Editing a Minibinder Against a Yeast BolA Protein

The target is a BolA protein from yeast of the Candida/Lodderomyces clade. The binding site spans a helix, the edge of a β-sheet and a histidine-rich stretch, and the binder is a 78-residue protein with a helix and a sheet of its own.

Target sequence: MFRRCIKSMSTSVSTKGPIETSIANKLTTNFKPTFLEVRNDSHKHAGHHGLRGATNTTESHFFVKMQSEAFNGLNLPSRHRLVYGALDDEFKNHGLHALQMKLKGTNETMN

Starting binder: METFTEEEIEEIIADVLEELGYENAELKKVEQGVDEDGVEYVMLDLRANEKDSILLIEILAWKENGEIKARAGIQIED

All structures and changes in binding described here are computed, not measured. Each variant is made from, and compared with, the best design so far, called the template. Edits always refer to binder residues.

The first variant, D37F, replaces a loop aspartate that forms a salt bridge with target R81. As a result, a great deal of predicted affinity is gained. The phenylalanine packs on target L74, and covering this hydrophobic side chain is probably worth more than an exposed ion pair. The variant becomes the template.

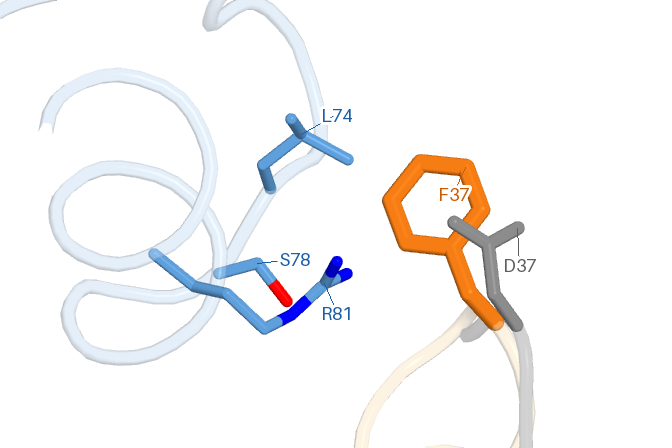
D37F beside target L74, S78 and R81, with the old side chain gray, the new one orange and target residues blue. Each close-up shows one of several predicted models, with close polar atoms joined by dashes; the text counts only contacts that most of the models share.

L60K changes a third-strand leucine that rests on target P77, H80, R81 and Y84. Swapped into the template, it severely impairs predicted binding. No reliable bound arrangement emerges, plausibly because the lysine would bury a positive charge near target R81.

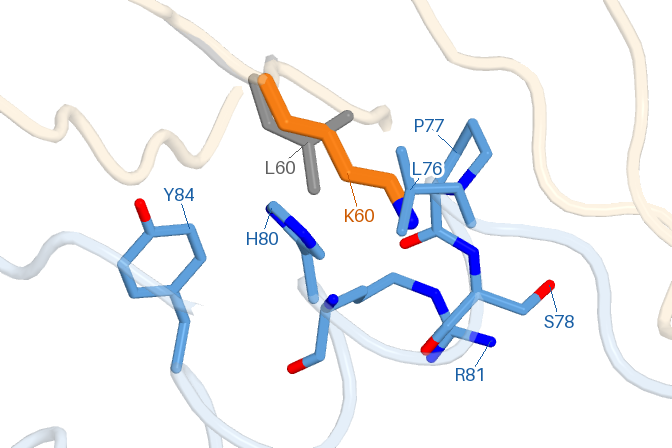
L60K laid onto the template's pose, with target L76, P77, S78, H80, R81 and Y84.

In L20F+E50N, the helix leucine being replaced touches target H97, while the second-strand glutamate touches target H48 and hydrogen-bonds to the H49 backbone. The variant shows a predicted loss of affinity. The phenylalanine reaches target A98 as well as H97, but the asparagine holds no steady contact. That lost grip may be the cost, although the edits cannot be separated.

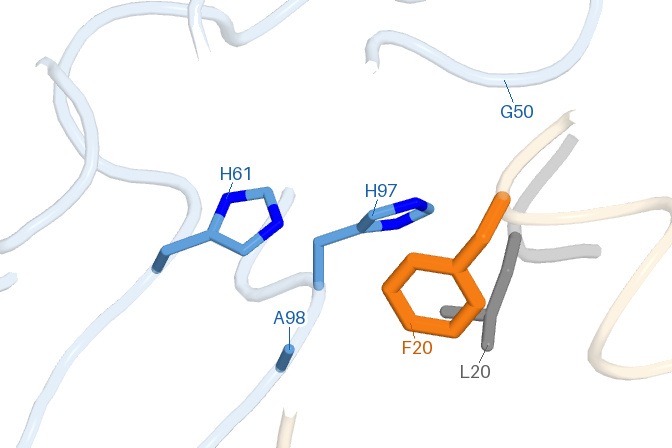
L20F with target G50, H61, H97 and A98.

E36N+A72P alters two regions. The loop glutamate lies against target L74 and N75 and hydrogen-bonds to S78 and the N75 backbone; the fourth-strand alanine pairs backbone to backbone with target L99. Once both edits are in the sequence, predicted affinity is higher. The asparagine keeps those hydrogen bonds and adds one from its backbone to target S78, while binder F37 now also meets target S78 and L82. The proline preserves the pairing and packs on target A98. A snugger loop or a stiffer strand could be responsible, and both edits enter the template.

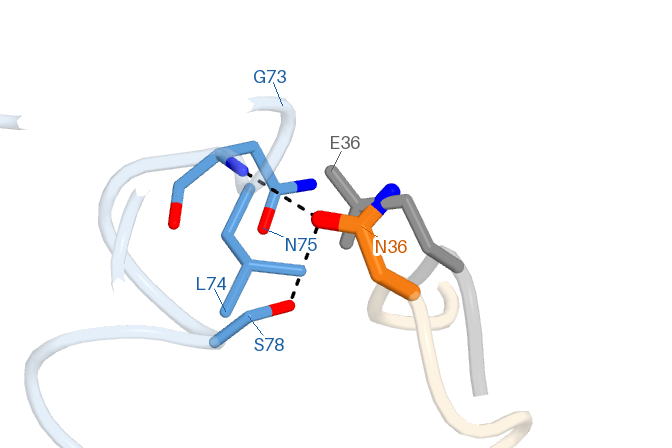
E36N with target G73, L74, N75 and S78.

S53E+I74V changes a third-strand serine with no stable contact and a fourth-strand isoleucine lying on target H45 and A98. Modeled together, the edits appear to leave binding unaffected. The glutamate hydrogen-bonds to target H48, perhaps too near solvent to add much, and the valine keeps the isoleucine's partners. The template stays as it is.

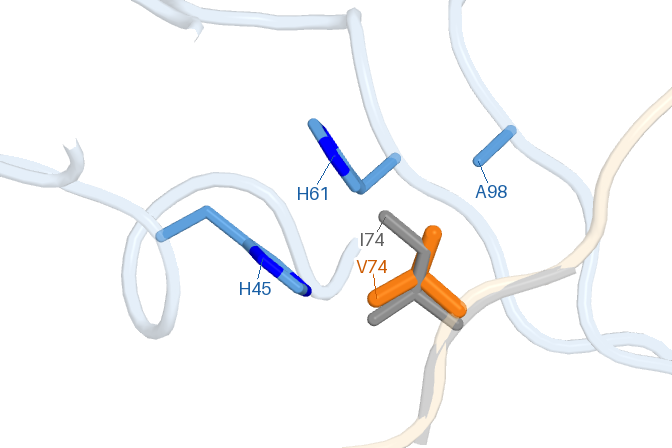
I74V with target H45, H61 and A98.

G73I puts a side chain on a fourth-strand glycine that only grazes target Y84, A98, L99 and Q100. Predicted binding deteriorates sharply. The isoleucine reaches target H80 and M101, but the backbone bond between binder P72 and target L99 disappears. The added bulk probably pries the strands apart.

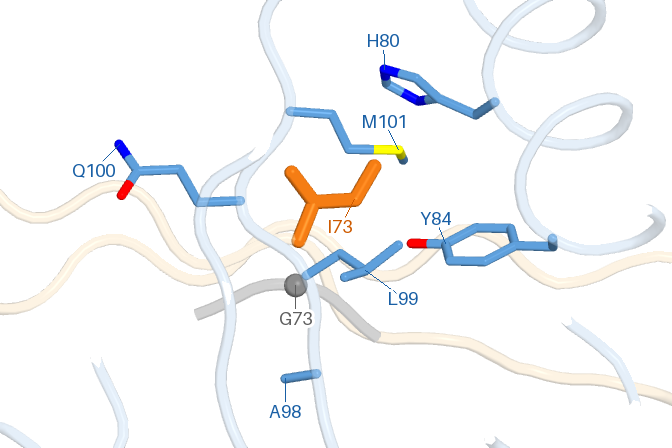
G73I with target H80, Y84, A98, L99, Q100 and M101.

F37L+L60V shrinks both the phenylalanine on target L74, S78 and L82 and the leucine on target P77, H80, R81 and Y84. As a result, much predicted affinity is lost. The new leucine retains only target L74, the valine only H80 and Y84, and binder N36 loses contacts with target S78. Both replacements seem too small, though their shares of the loss are unknown.

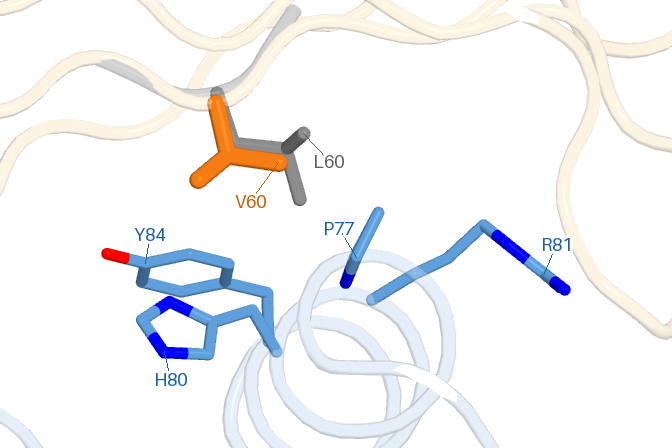
L60V with target P77, H80, R81 and Y84.

L60F+I76M enlarges the same leucine and replaces a fourth-strand isoleucine that sits on target K44 and H45. Swapped into the template, the pair greatly impairs modeled binding. The phenylalanine keeps the leucine's partners, but the methionine scarcely reaches its own, and binder Q75 lets go of target Q100. The ring may fit poorly, the strand's end may loosen, or both.

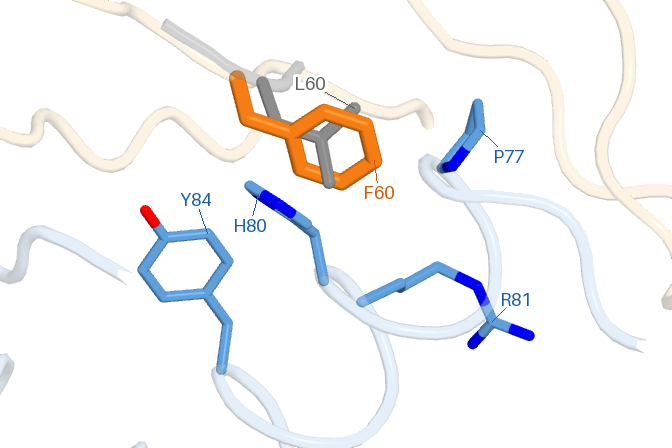
L60F with target P77, H80, R81 and Y84.

K69R exchanges a fourth-strand lysine that forms a salt bridge with target D88 and lies near the like-charged K92. Predicted affinity is on a par with the template's. Arginine reproduces both the attraction and the repulsion, which likely explains the tie, and the lysine stays.

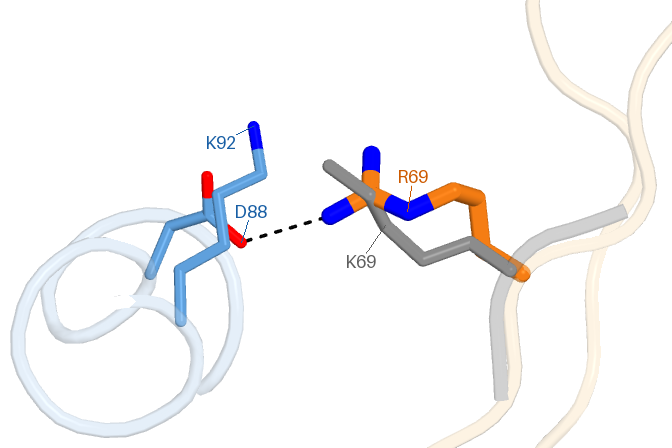
K69R with target D88 and K92.

G21D+P72I replaces a loop glycine that brushes target G50 and L51, along with the proline that packs on target A98 and pairs with L99. With these edits in place, affinity is expected to be lower. The aspartate engages target H49. The isoleucine keeps the pairing but not the packing, and binder K69 loses its salt bridge. A shift of the fourth strand is plausible, but either edit could be responsible.

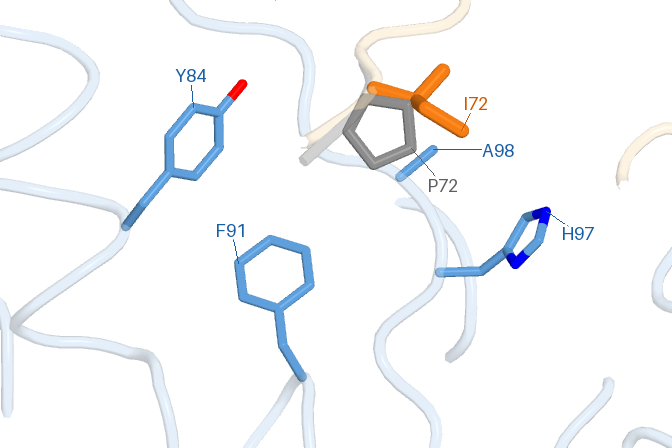
P72I with target Y84, F91, H97 and A98.

Y41W+L60M changes a second-strand tyrosine on target P77 and the leucine on target P77, H80, R81 and Y84. In the model, this combination appears to impair binding. Both new residues keep the same partners, so the contacts offer no clear explanation.

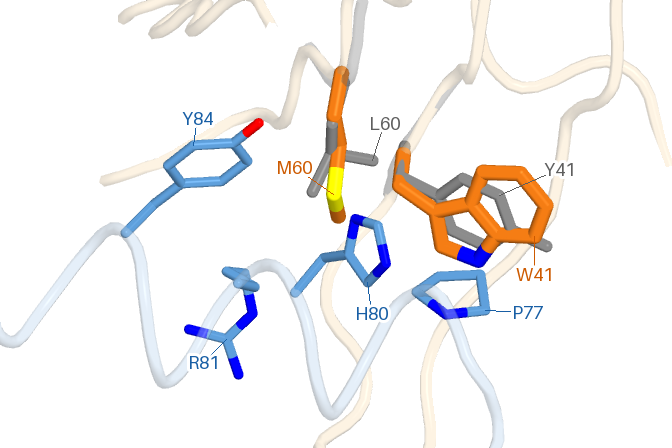
Y41W+L60M with target P77, H80, R81 and Y84.

E19D shortens a helix glutamate that only skims target G50 and H97. Predicted binding holds steady. The aspartate merely brushes target H97, suggesting a peripheral position, and the edit is not carried forward.

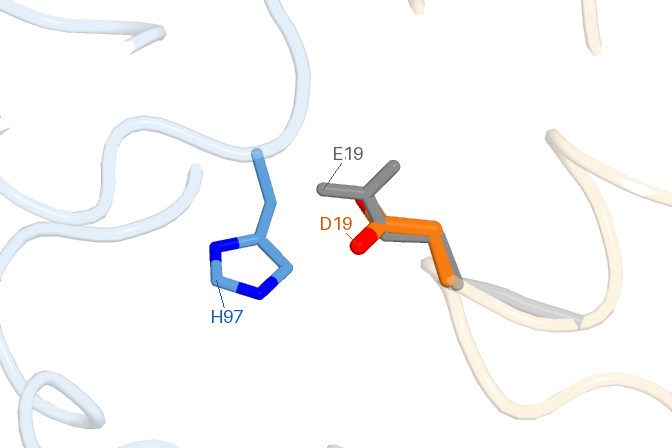
E19D with target H97.

E50D+R71S shortens the glutamate on target H48 and removes a fourth-strand arginine that lies on target Y84 and F91 and forms a salt bridge with D88. The result is a large drop in predicted affinity. The aspartate gains hydrogen bonds to the backbone of target H49 and G50, but the serine touches only Y84. Binder K69 also loses target D88, and binder L60 loses target Y84. Removing the arginine is the likelier cause, though it is not tested alone.

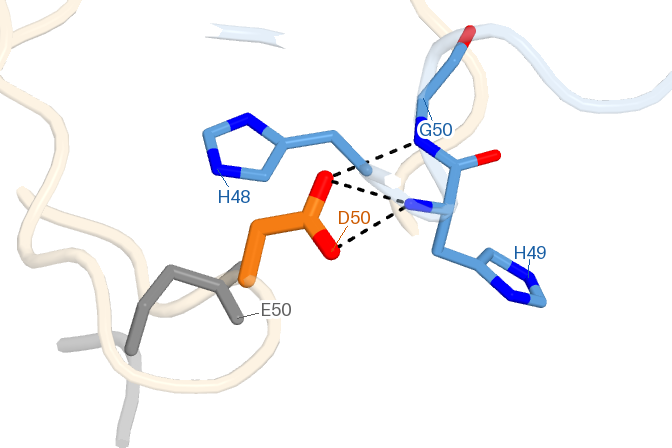
E50D with target H48, H49 and G50.

Q75E adds a charge to a fourth-strand glutamine that packs against and hydrogen-bonds to target Q100. Placed in the template, it does not appreciably alter predicted binding. The similarly shaped glutamate keeps both interactions, so the charge seems immaterial. The glutamine remains.

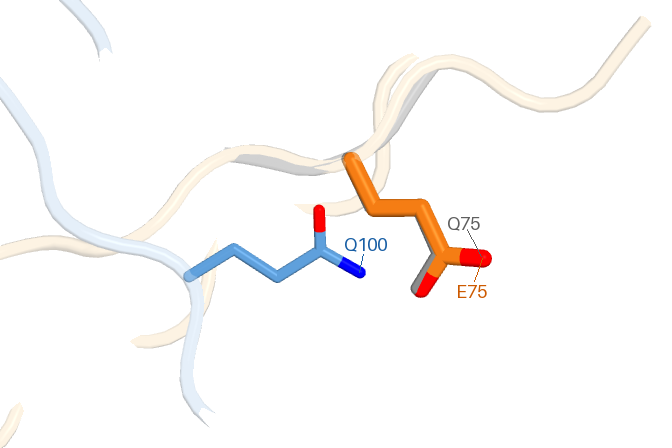
Q75E with target Q100.

D35G removes a first-strand aspartate that rests on target S78 and forms a salt bridge with R81. The variant suffers a large predicted affinity loss. Glycine hardly contacts the target, and binder F37 slips off target S78 and L82. The aspartate probably both pairs with the arginine and holds the adjoining loop in position.

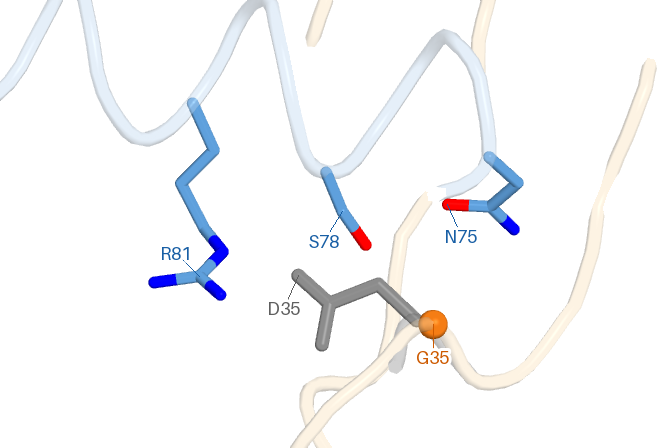
D35G with target N75, S78 and R81.

L20F+L60N revisits the leucine on target H97 and the leucine on target P77, H80, R81 and Y84. Once both are replaced, predicted affinity is far lower. The phenylalanine adds target A98 and a backbone bond to G50. The asparagine hydrogen-bonds to target H80 and Y84 but gives up P77 and R81. Polar bonds seem a poor substitute for leucine's packing, although L20F may contribute to the loss.

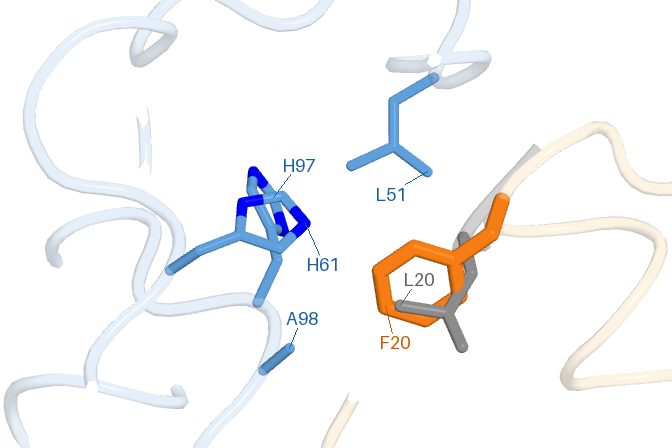
L20F with target L51, H61, H97 and A98.

I74V, now alone, trims the isoleucine on target H45 and A98. The model indicates that binding is essentially unaffected. Valine touches the same residues, so the extra methyl group seems dispensable, and the earlier S53E was probably neutral too. The template is unchanged.

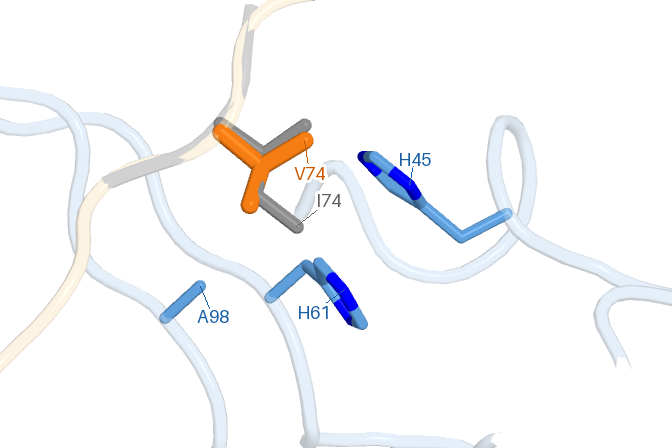
I74V on its own, with target H45, H61 and A98.

Y22I+I74A trims that isoleucine further and replaces a loop tyrosine lying on target H48. Predicted binding stays about level with the template's. The new isoleucine still meets target H48, while the alanine makes only glancing contact. Binder Q75 also loses its hydrogen bond and binder I76 leaves target K44. Unless the edits offset each other, this end of the interface tolerates looser packing.

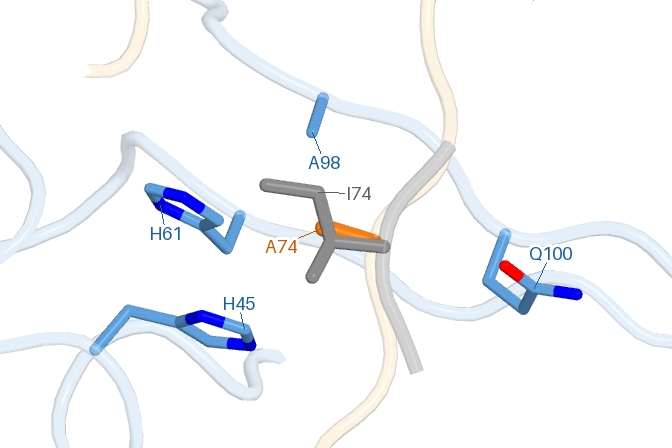
I74A with target H45, H61, A98 and Q100.

The best design overall carries E36N+D37F+A72P. It has a confidently modeled interface and is predicted to bind far better than the starting binder.

Final binder: METFTEEEIEEIIADVLEELGYENAELKKVEQGVDNFGVEYVMLDLRANEKDSILLIEILAWKENGEIKARPGIQIED

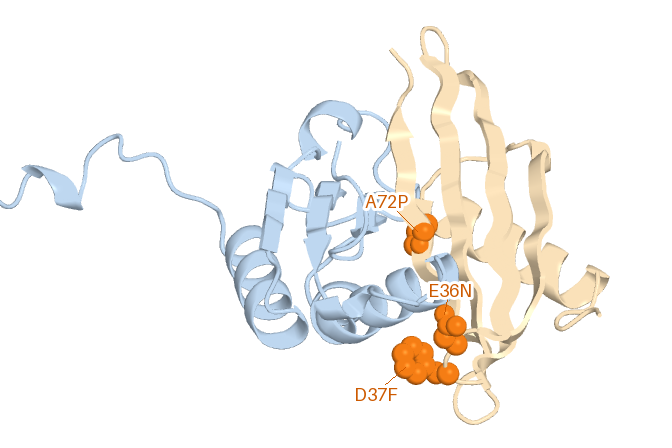
The final complex, with the target pale blue, the binder pale orange and the side chains that differ from the start as orange spheres.

The predictions favor a binder that grips the target helix from P77 to F91 and pairs a strand with target L99. On the binder, they favor leucine at 60, since every variant with a charged, polar, smaller, aromatic or more flexible residue there fares worse, though only lysine is tested alone. They favor phenylalanine at 37 to cover target L74, and aspartate at 35 to meet target R81. Arginine at 71 appears to suit target Y84, F91 and D88, and asparagine at 36 and proline at 72 are favored as a pair.

Binder positions 19, 69, 74 and 75 accept conservative changes with little predicted effect. The changes to avoid are a bulky side chain in place of binder G73, a positive charge at 60, removal of the side chain at 35, and trading packing on the target helix for hydrogen bonds.